Side-chain swaps in a minibinder against a GAF domain-containing protein

The target is a GAF domain-containing protein: MKISGKPEFESVKKDIDKLISTSKDRKAMMQKIAEYLHEEISYYDWVGFYLVEEEDVLSLGPYVGEPTVHTRISFGQGICGQAAAKKDTFVIQDVSKETNYLSCNAEVKSEIVLPVMKDGKILGELDIDSHSLAPFDDEDKKFLNWICNKLANSKIFLDGE

The starting binder is: NLADLIIEEQFQREANRLLREARETGDPELKRALKAVIASYMEWEEELDRRERRRTGRGGNSPYARRLAARRRRQ

The predicted pose of the binder on its target:
């Protein structure tokens, strides 16, 4: 248990495992994960997924938080597009320093984007915005990478559209 | 379609402009304008989703979460 603002990530993993194992379809599973993360981790102010449904385009999937117009993002555009193009995790502790950045909420100060990877191919991304400056540490990154790996190896995620 | 992609790009360009100016100035009117553009985009996306449902008899093409949220928000 992380006592002063960060959760006990090991217990959160257990809850995520349960959500994945008990969900019956991809959209419901991803929505429940996003809702859980948003509710349990106070500095995860927007939680959503993007899916690669077209070559070099990310399409917005389930999310929790303020709505956005960035429902289709080309690879290379914004933090999400850069993470997709590089197939790598992007941790942006202060978005005011970024020139290639997309958002619809002036309160967002930081963003972390993690690709969901299978066999060298990007299937989607987990995208989290925070209204806090520099909130994401190595424990957040490890935990969120674990989620993305679980998704990449789940039948429900792979069988979805 | 191509026309739909052009309209989507226009919403994105306007939202990006308003966000940049709102961050630079702190002006609440620009923040309100940004929210209005996003609201208009949401209505446009809902109409696209309804059009796709009529054509196929199924759910629209995306986004999954926003479409579900819009349905829950209706009275």
């Amino acid at each position: 248990m992380k006592i002063s603002g960060k959760p006990e990530f090991e217990s959160v993993k257990k809850d995520i495992d349960k959500l994945i194992s008990t969900s019956k379809d991809r959209k419901a599973m991803m929505q429940k994960i996003a809702e859980y993360l948003h509710e349990e981790i106070s500095y995860y102010d927007w939680v959503g997924f993007y899916l690669v449904e077209e070559e070099d385009v990310l399409s917005l999937g389930p999310y929790v938080g303020e709505p956005t117009v960035h429902t289709r993002i080309s690879f290379g555009q914004g933090i999400c597009g850069q993470a997709a193009a590089k197939k790598d995790t992007f941790v942006i502790q202060d978005v005011s320093k970024e020139t290639n950045y997309l958002s619809c909420n002036a309160e967002v100060k930081s963003e972390i984007v993690l690709p969901v990877m299978k066999d060298g191919k990007i299937l989607g991304e987990l995208d989290i915005d925070s209204h806090s400056l520099a909130p994401f540490d190595d424990e957040d990154k490890k935990f969120l990478n674990w989620i993305c790996n679980k998704l990449a190896n789940s039948k429900i995620f792979l069988d979805g559209e | 379609n191509l026309a739909d992609l052009i309209i989507e790009e226009q919403f994105q360009r306007e939202a990006n402009r308003l966000l940049r100016e709102a961050r630079e100035t702190g002006d609440p009117e620009l923040k309100r304008a940004l929210k209005a553009v996003i609201a208009s985009y949401m209505e446009w996306e809902e109409e696209l989703d309804r059009r796709e449902r009529r054509r196929t008899g199924r759910g629209g093409n995306s986004p999954y979460a926003r479409r579900l949220a819009a349905r829950r928000r209706r009275q």

Every structure and outcome here is computed, and nothing about binding has been measured.

Round 1. The binder's Glu8 hydrogen-bonds to target Thr71 and touches Arg72, while its Ile38 rests on target Pro67 and Cys104. What do E8Q and I38L do together? Result: The variant ranks about level with the start, which remains the parent sequence, the design to beat. Gln8 keeps the hydrogen bond, and Leu38 keeps both partners and adds target Thr68, so these conservative swaps seem tolerable.

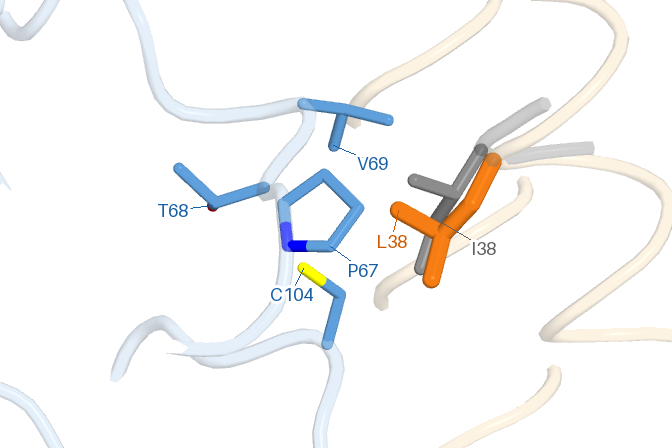
I38L, with the old side chain gray, the new one orange, and target Pro67, Thr68, Val69 and Cys104 blue. The close-ups each come from a single predicted structure, whose polar contacts are dashed; only those that persist from model to model count as bonds in the text.

Round 2. What if E8K reverses the charge beside target Arg72, while K31A removes a lysine that touches target Ala106 and forms a salt bridge with Glu107? Result: The pair ranks far worse, and the binder cannot be placed reliably. Repulsion from Arg72 or the missing bridge could be responsible.

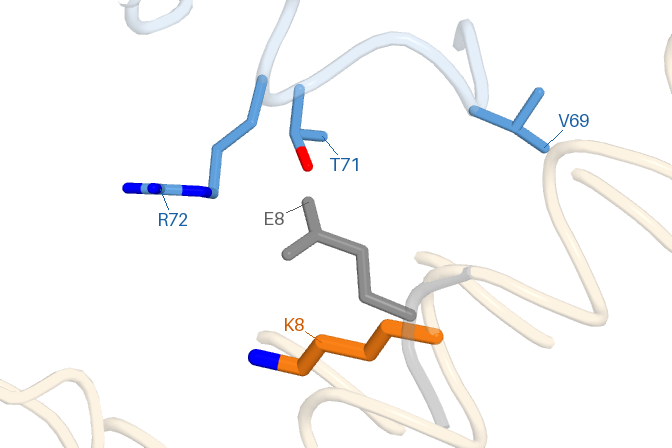
E8K beside target Val69, Thr71 and Arg72.

Round 3. Binder Asn16 hydrogen-bonds to target His70. How does the nonpolar swap N16I fare? Result: It is predicted to be harmless, but brings no gain and is not kept. The binder shifts, and Ile16 lies against target His70 and Leu102, perhaps replacing the bond with a comparable hydrophobic contact.

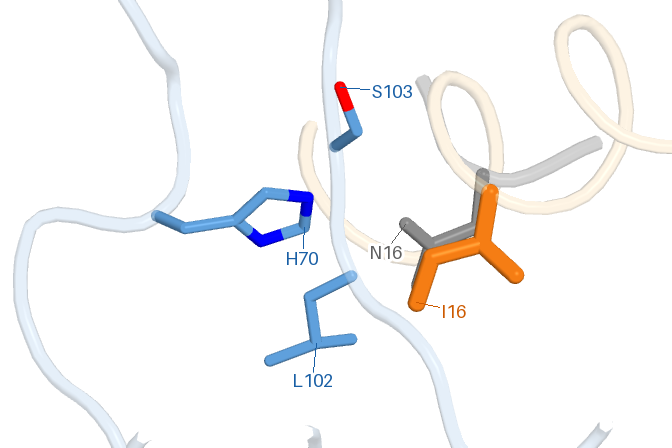
N16I near target His70, Leu102 and Ser103.

Round 4. Binder Arg23 hydrogen-bonds to the target backbone at Asn105 and Val108 and leans on Ala106. What follows from R23E? Result: The variant scores far below the parent sequence, with no dependable placement. Arginine can donate hydrogen bonds to backbone carbonyls and glutamate cannot, which probably costs the binder its hold on this loop.

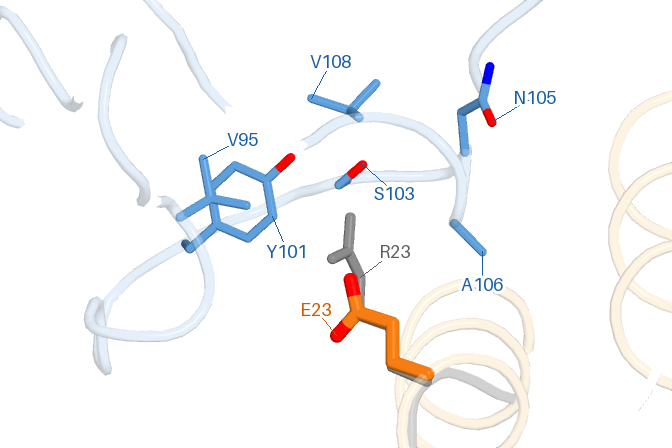
R23E with target Asn105, Ala106 and Val108.

Round 5. Leu34, in the binder's second helix, only grazes target Cys104. Does L34M matter? Result: It ranks worse, and the binding geometry becomes uncertain. So faint a contact does not explain the drop.

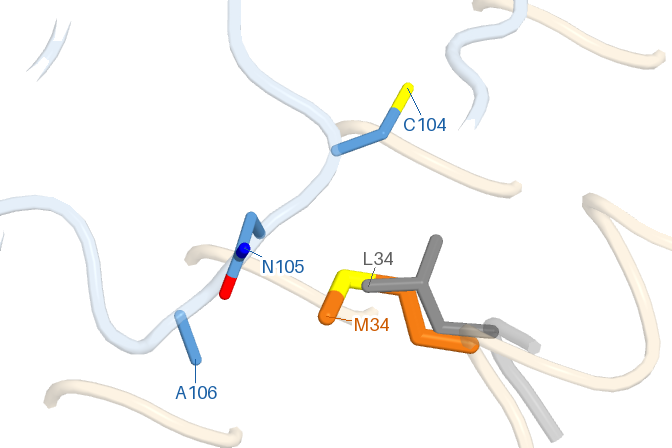
L34M beside target Cys104, Asn105 and Ala106.

Round 6. Binder Tyr41 covers target Val69 and Thr71 and hydrogen-bonds to the latter. What does Y41I do? Result: The swap is predicted to be very harmful, and no trustworthy complex emerges. Isoleucine is hydrophobic, but it probably cannot replace the ring's reach or the hydroxyl's bond.

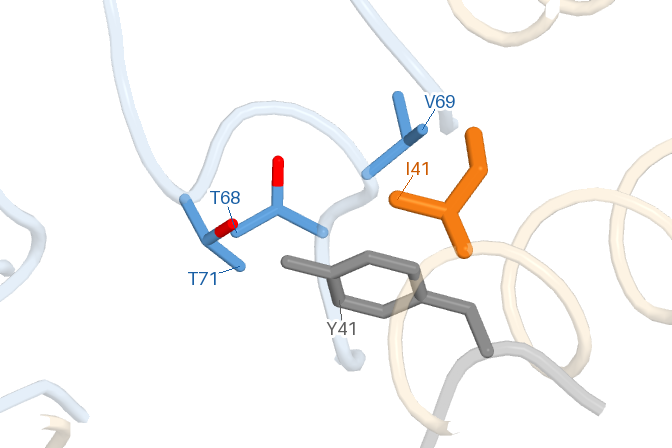
Y41I near target Thr68, Val69 and Thr71.

Round 7. Binder Ile38 meets target Pro67 and Cys104, while binder Glu45 just brushes target Thr71. How do I38M and E45D compare with the parent sequence? Result: They underperform in silico, leaving the binder's position in doubt. Flexible methionine may fit less well than a branched side chain, although the shortened acid could also be responsible.

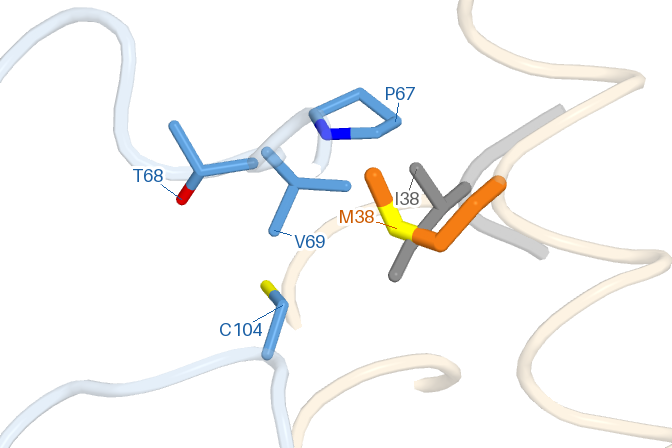
I38M with target Pro67, Thr68, Val69 and Cys104.

Round 8. Binder Gln12 sits against target Val69 and hydrogen-bonds to its backbone. What happens with Q12F? Result: It ranks far worse and yields no reliable binding mode. A phenyl ring cannot make that bond, and its bulk may also crowd the loop.

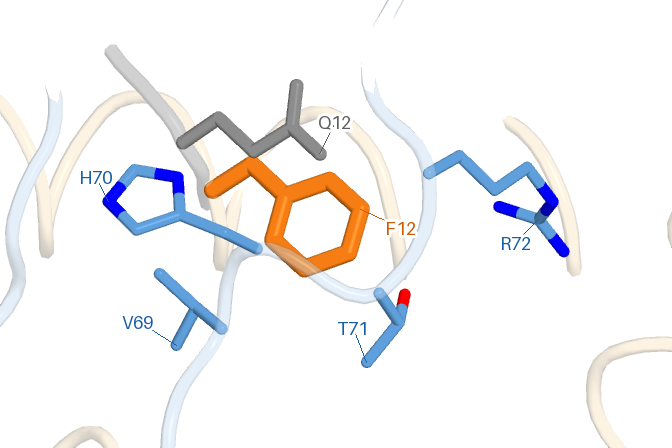
Q12F beside target Val69, His70, Thr71 and Arg72.

Round 9. Arg74, near the end of the binder's third helix, has no lasting contact with the target. Will R74A change anything? Result: It ranks better and becomes the parent sequence. The binder shifts, and Ala74 settles against target Ala28, Gln31 and Lys32. Binder Arg66 now pairs with target Glu53, Arg67 meets target Leu60, and Arg71 bonds to the backbone of target Tyr63. Removing a long, positive side chain near Lys32 plausibly lets this helix approach.

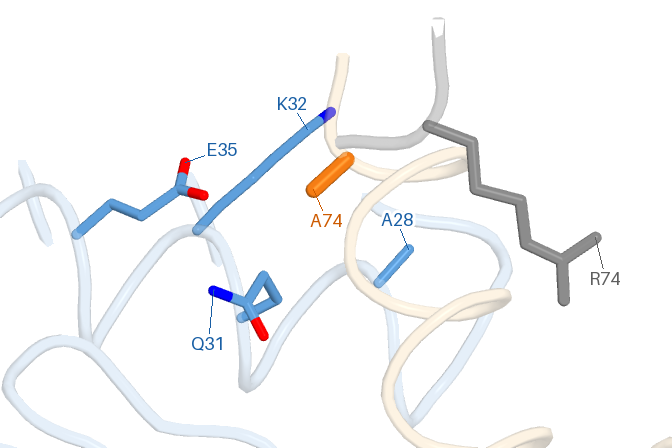
R74A near target Ala28, Gln31, Lys32 and Glu35, with the old binder laid onto the new pose.

Round 10. Next door, binder Arg73 forms a salt bridge with target Asp25. What is the effect of R73A? Result: It outperforms the parent sequence in silico and is carried forward. Ala73 takes over the contact with target Ala28, binder Ala70 reaches target Pro62, and binder Arg71 gains a hydrogen bond to target Tyr63. A closer fit of the helix may be worth more than the bridge.

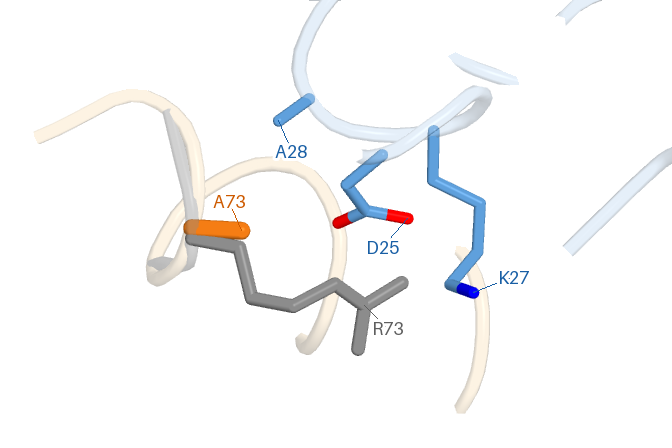
R73A beside target Asp25, Lys27 and Ala28.

Round 11. Binder Phe11 skims target Val69, while binder Arg67 lies along target Leu60, Gly61 and Tyr63, bonding to the Leu60 backbone. What comes of F11R with R67K? Result: The pair scores far below the parent sequence, and its docking is unresolved. Lysine may not reproduce arginine's bonding, or losing the phenyl ring may unsettle the binder itself.

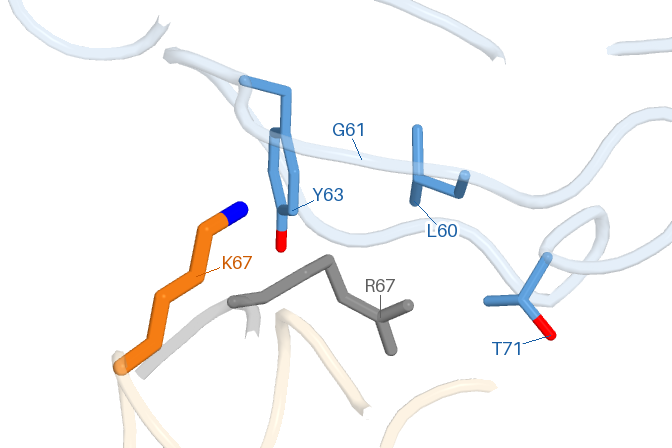
R67K near target Leu60, Gly61 and Tyr63, with the variant laid onto the earlier design's pose.

Round 12. Suppose R67F alone puts a ring where that arginine meets target Leu60, Gly61 and Tyr63. How does it rank? Result: It ranks worse. Phe67 retains only Tyr63, and binder Arg71 loses a hydrogen bond to that tyrosine. Arginine's reach and polar tip seem better suited here.

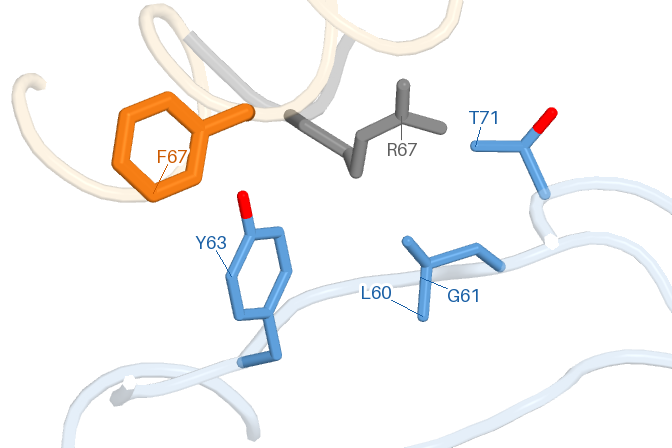
R67F with target Leu60, Gly61, Tyr63 and Thr71.

Round 13. Binder Gln12 now bonds to the target backbone at Val69 and Arg72 and touches His70. What about Q12M, which is similar in size? Result: It is predicted to be very harmful, with no convincing placement. Since methionine and phenylalanine both fare badly, the amide's hydrogen bonding probably matters more than size.

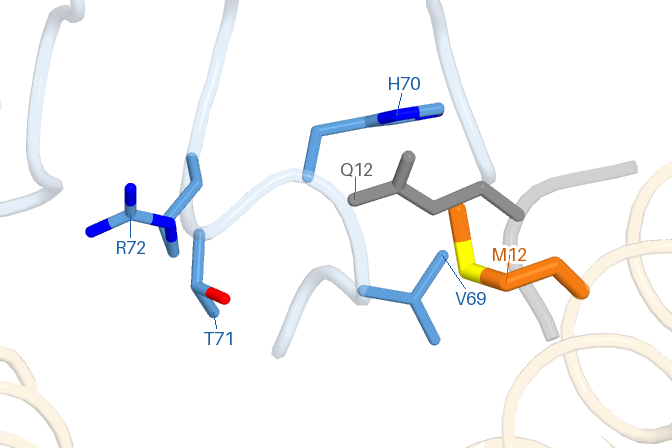
Q12M beside target Val69, His70 and Arg72.

Round 14. How does the design respond when I38Y enlarges the side chain facing target Pro67 and Cys104? Result: It underperforms by a wide margin in silico. Tyr38 trades Pro67 for target Val69 and bonds to the backbone of Cys104 and Asn105, while binder Asn16 loses its bond to target His70. The ring may disturb the fit more than its new bonds repay.

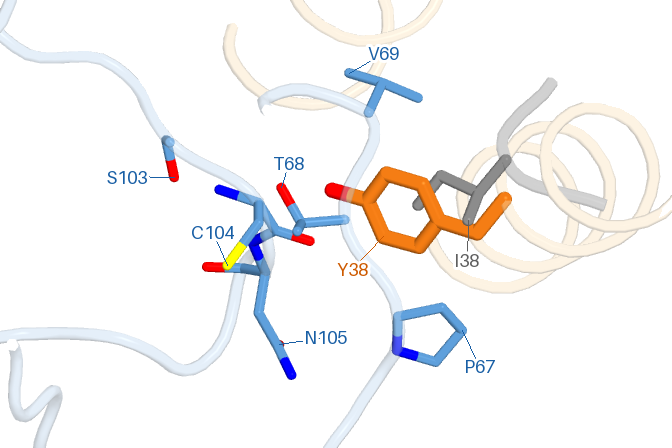
I38Y among target Pro67, Val69, Cys104 and Asn105.

Round 15. Binder Ala74 rests against target Gln31 and Lys32. What does a negative charge, A74E, do there? Result: It ranks far worse. Glu74 keeps those neighbours but sits near target Glu35, and binder Arg67, Ala70 and Ala73 lose contacts. Repulsion between the acids likely disturbs the helix.

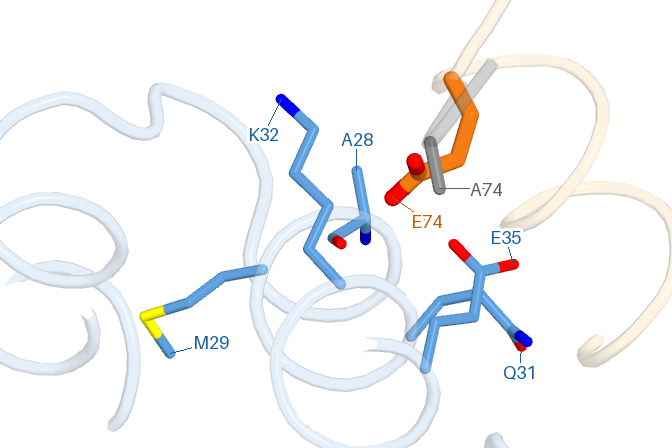
A74E near target Ala28, Gln31, Lys32 and Glu35.

Round 16. R66D reverses the charge paired with target Glu53, and A74W enlarges the alanine beside target Gln31 and Lys32. Where does this combination land? Result: It scores below the parent sequence. Asp66 pairs with target Lys27 instead, and Trp74 moves to target His38, Val64 and Gly65. The helix appears to adopt a less favorable position, which either swap could cause.

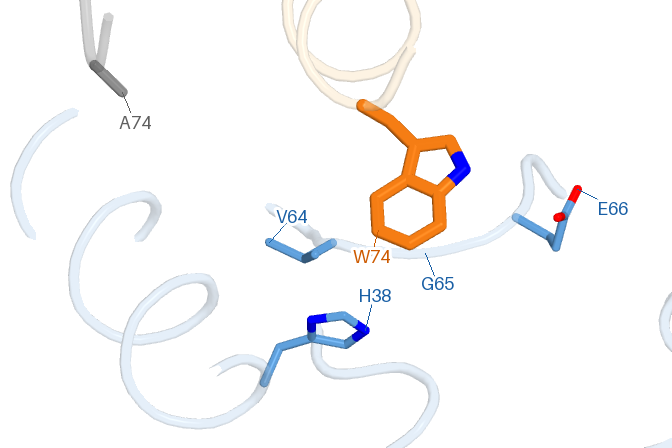
A74W near target His38, Val64 and Gly65, with the old binder laid onto the new pose.

Round 17. Binder Leu19 touches target Ser103 and Ala106, while binder Lys31 touches Ala106 and pairs with target Glu107. What do L19A and K31R bring? Result: They score above the parent sequence, and both are kept. Ala19 meets target Ser103 and Cys104, and Arg31 preserves the salt bridge. Binder Asn16 trades its bond to target His70 for contact with Leu102 and bonds to the Ser103 backbone. The smaller residue may let the loop come closer, but neither swap is tested alone.

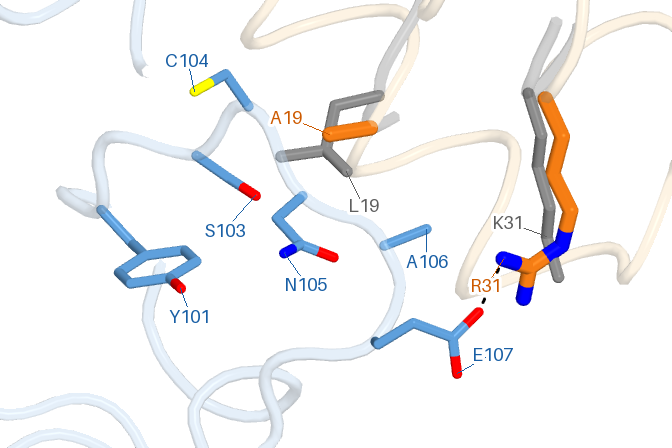
L19A and K31R with target Ser103, Cys104, Ala106 and Glu107.

Round 18. Binder Arg31 and Arg66 pair with target Glu107 and Glu53, respectively. What if R31Y and R66L make both neutral? Result: The variant ranks far worse. Tyr31 rests on target Ala106, Leu66 scarcely reaches target Lys27, and binder Arg23 loses its bond to target Val108. The missing salt bridges are the likely cause, though their shares cannot be separated.

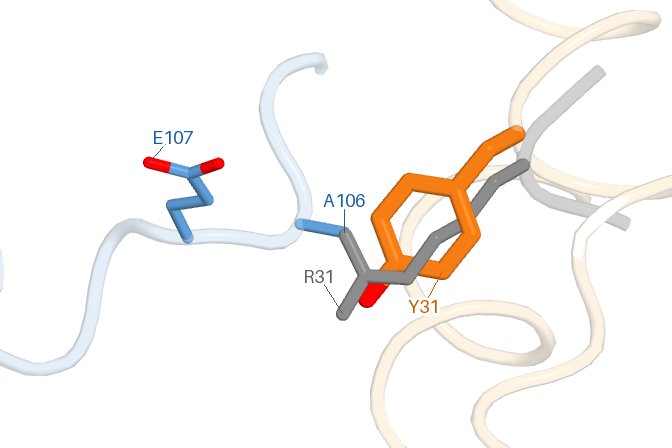
R31Y beside target Ala106 and Glu107.

The best design carries L19A, K31R, R73A and A74 in place of Arg74 (R74A), ranks far better than the start, and has a confidently predicted interface: NLADLIIEEQFQREANRLAREARETGDPELRRALKAVIASYMEWEEELDRRERRRTGRGGNSPYARRLAARRAAQ

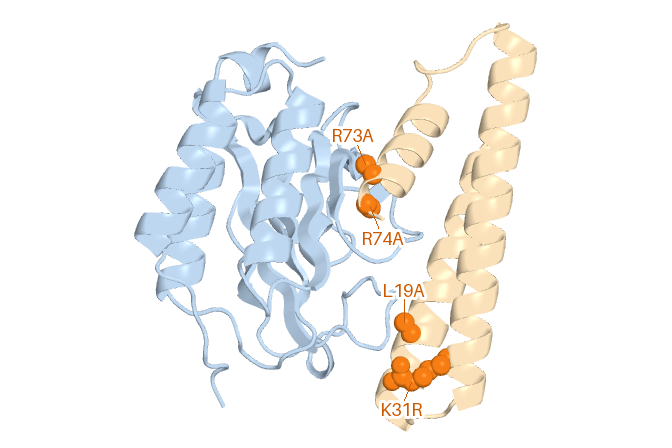
The whole final complex, with the target pale blue, the binder pale orange, and side chains that differ from the start as orange spheres.

What, then, does this target want? Along its loop from Pro67 to Thr71, the predictions favor binder side chains that combine close contact with hydrogen bonding, above all Gln12 and Tyr41. At the target's loop from Leu102 to Val108, they favor the binder's Arg23 as a donor to the backbone and a branched, medium-sized hydrophobic residue at 38, with leucine retained at 34. A small residue at 19 and a positive one at 31, facing target Glu107, also look useful, although that evidence comes from paired swaps.

In the binder's third helix, the predictions favor alanine at 73 and 74, arginine at 67, and probably a positive charge at 66 for target Glu53. They argue against acids at 23 or 74, nonpolar replacements at 12, a bulky ring at 38, and losing the tyrosine at 41.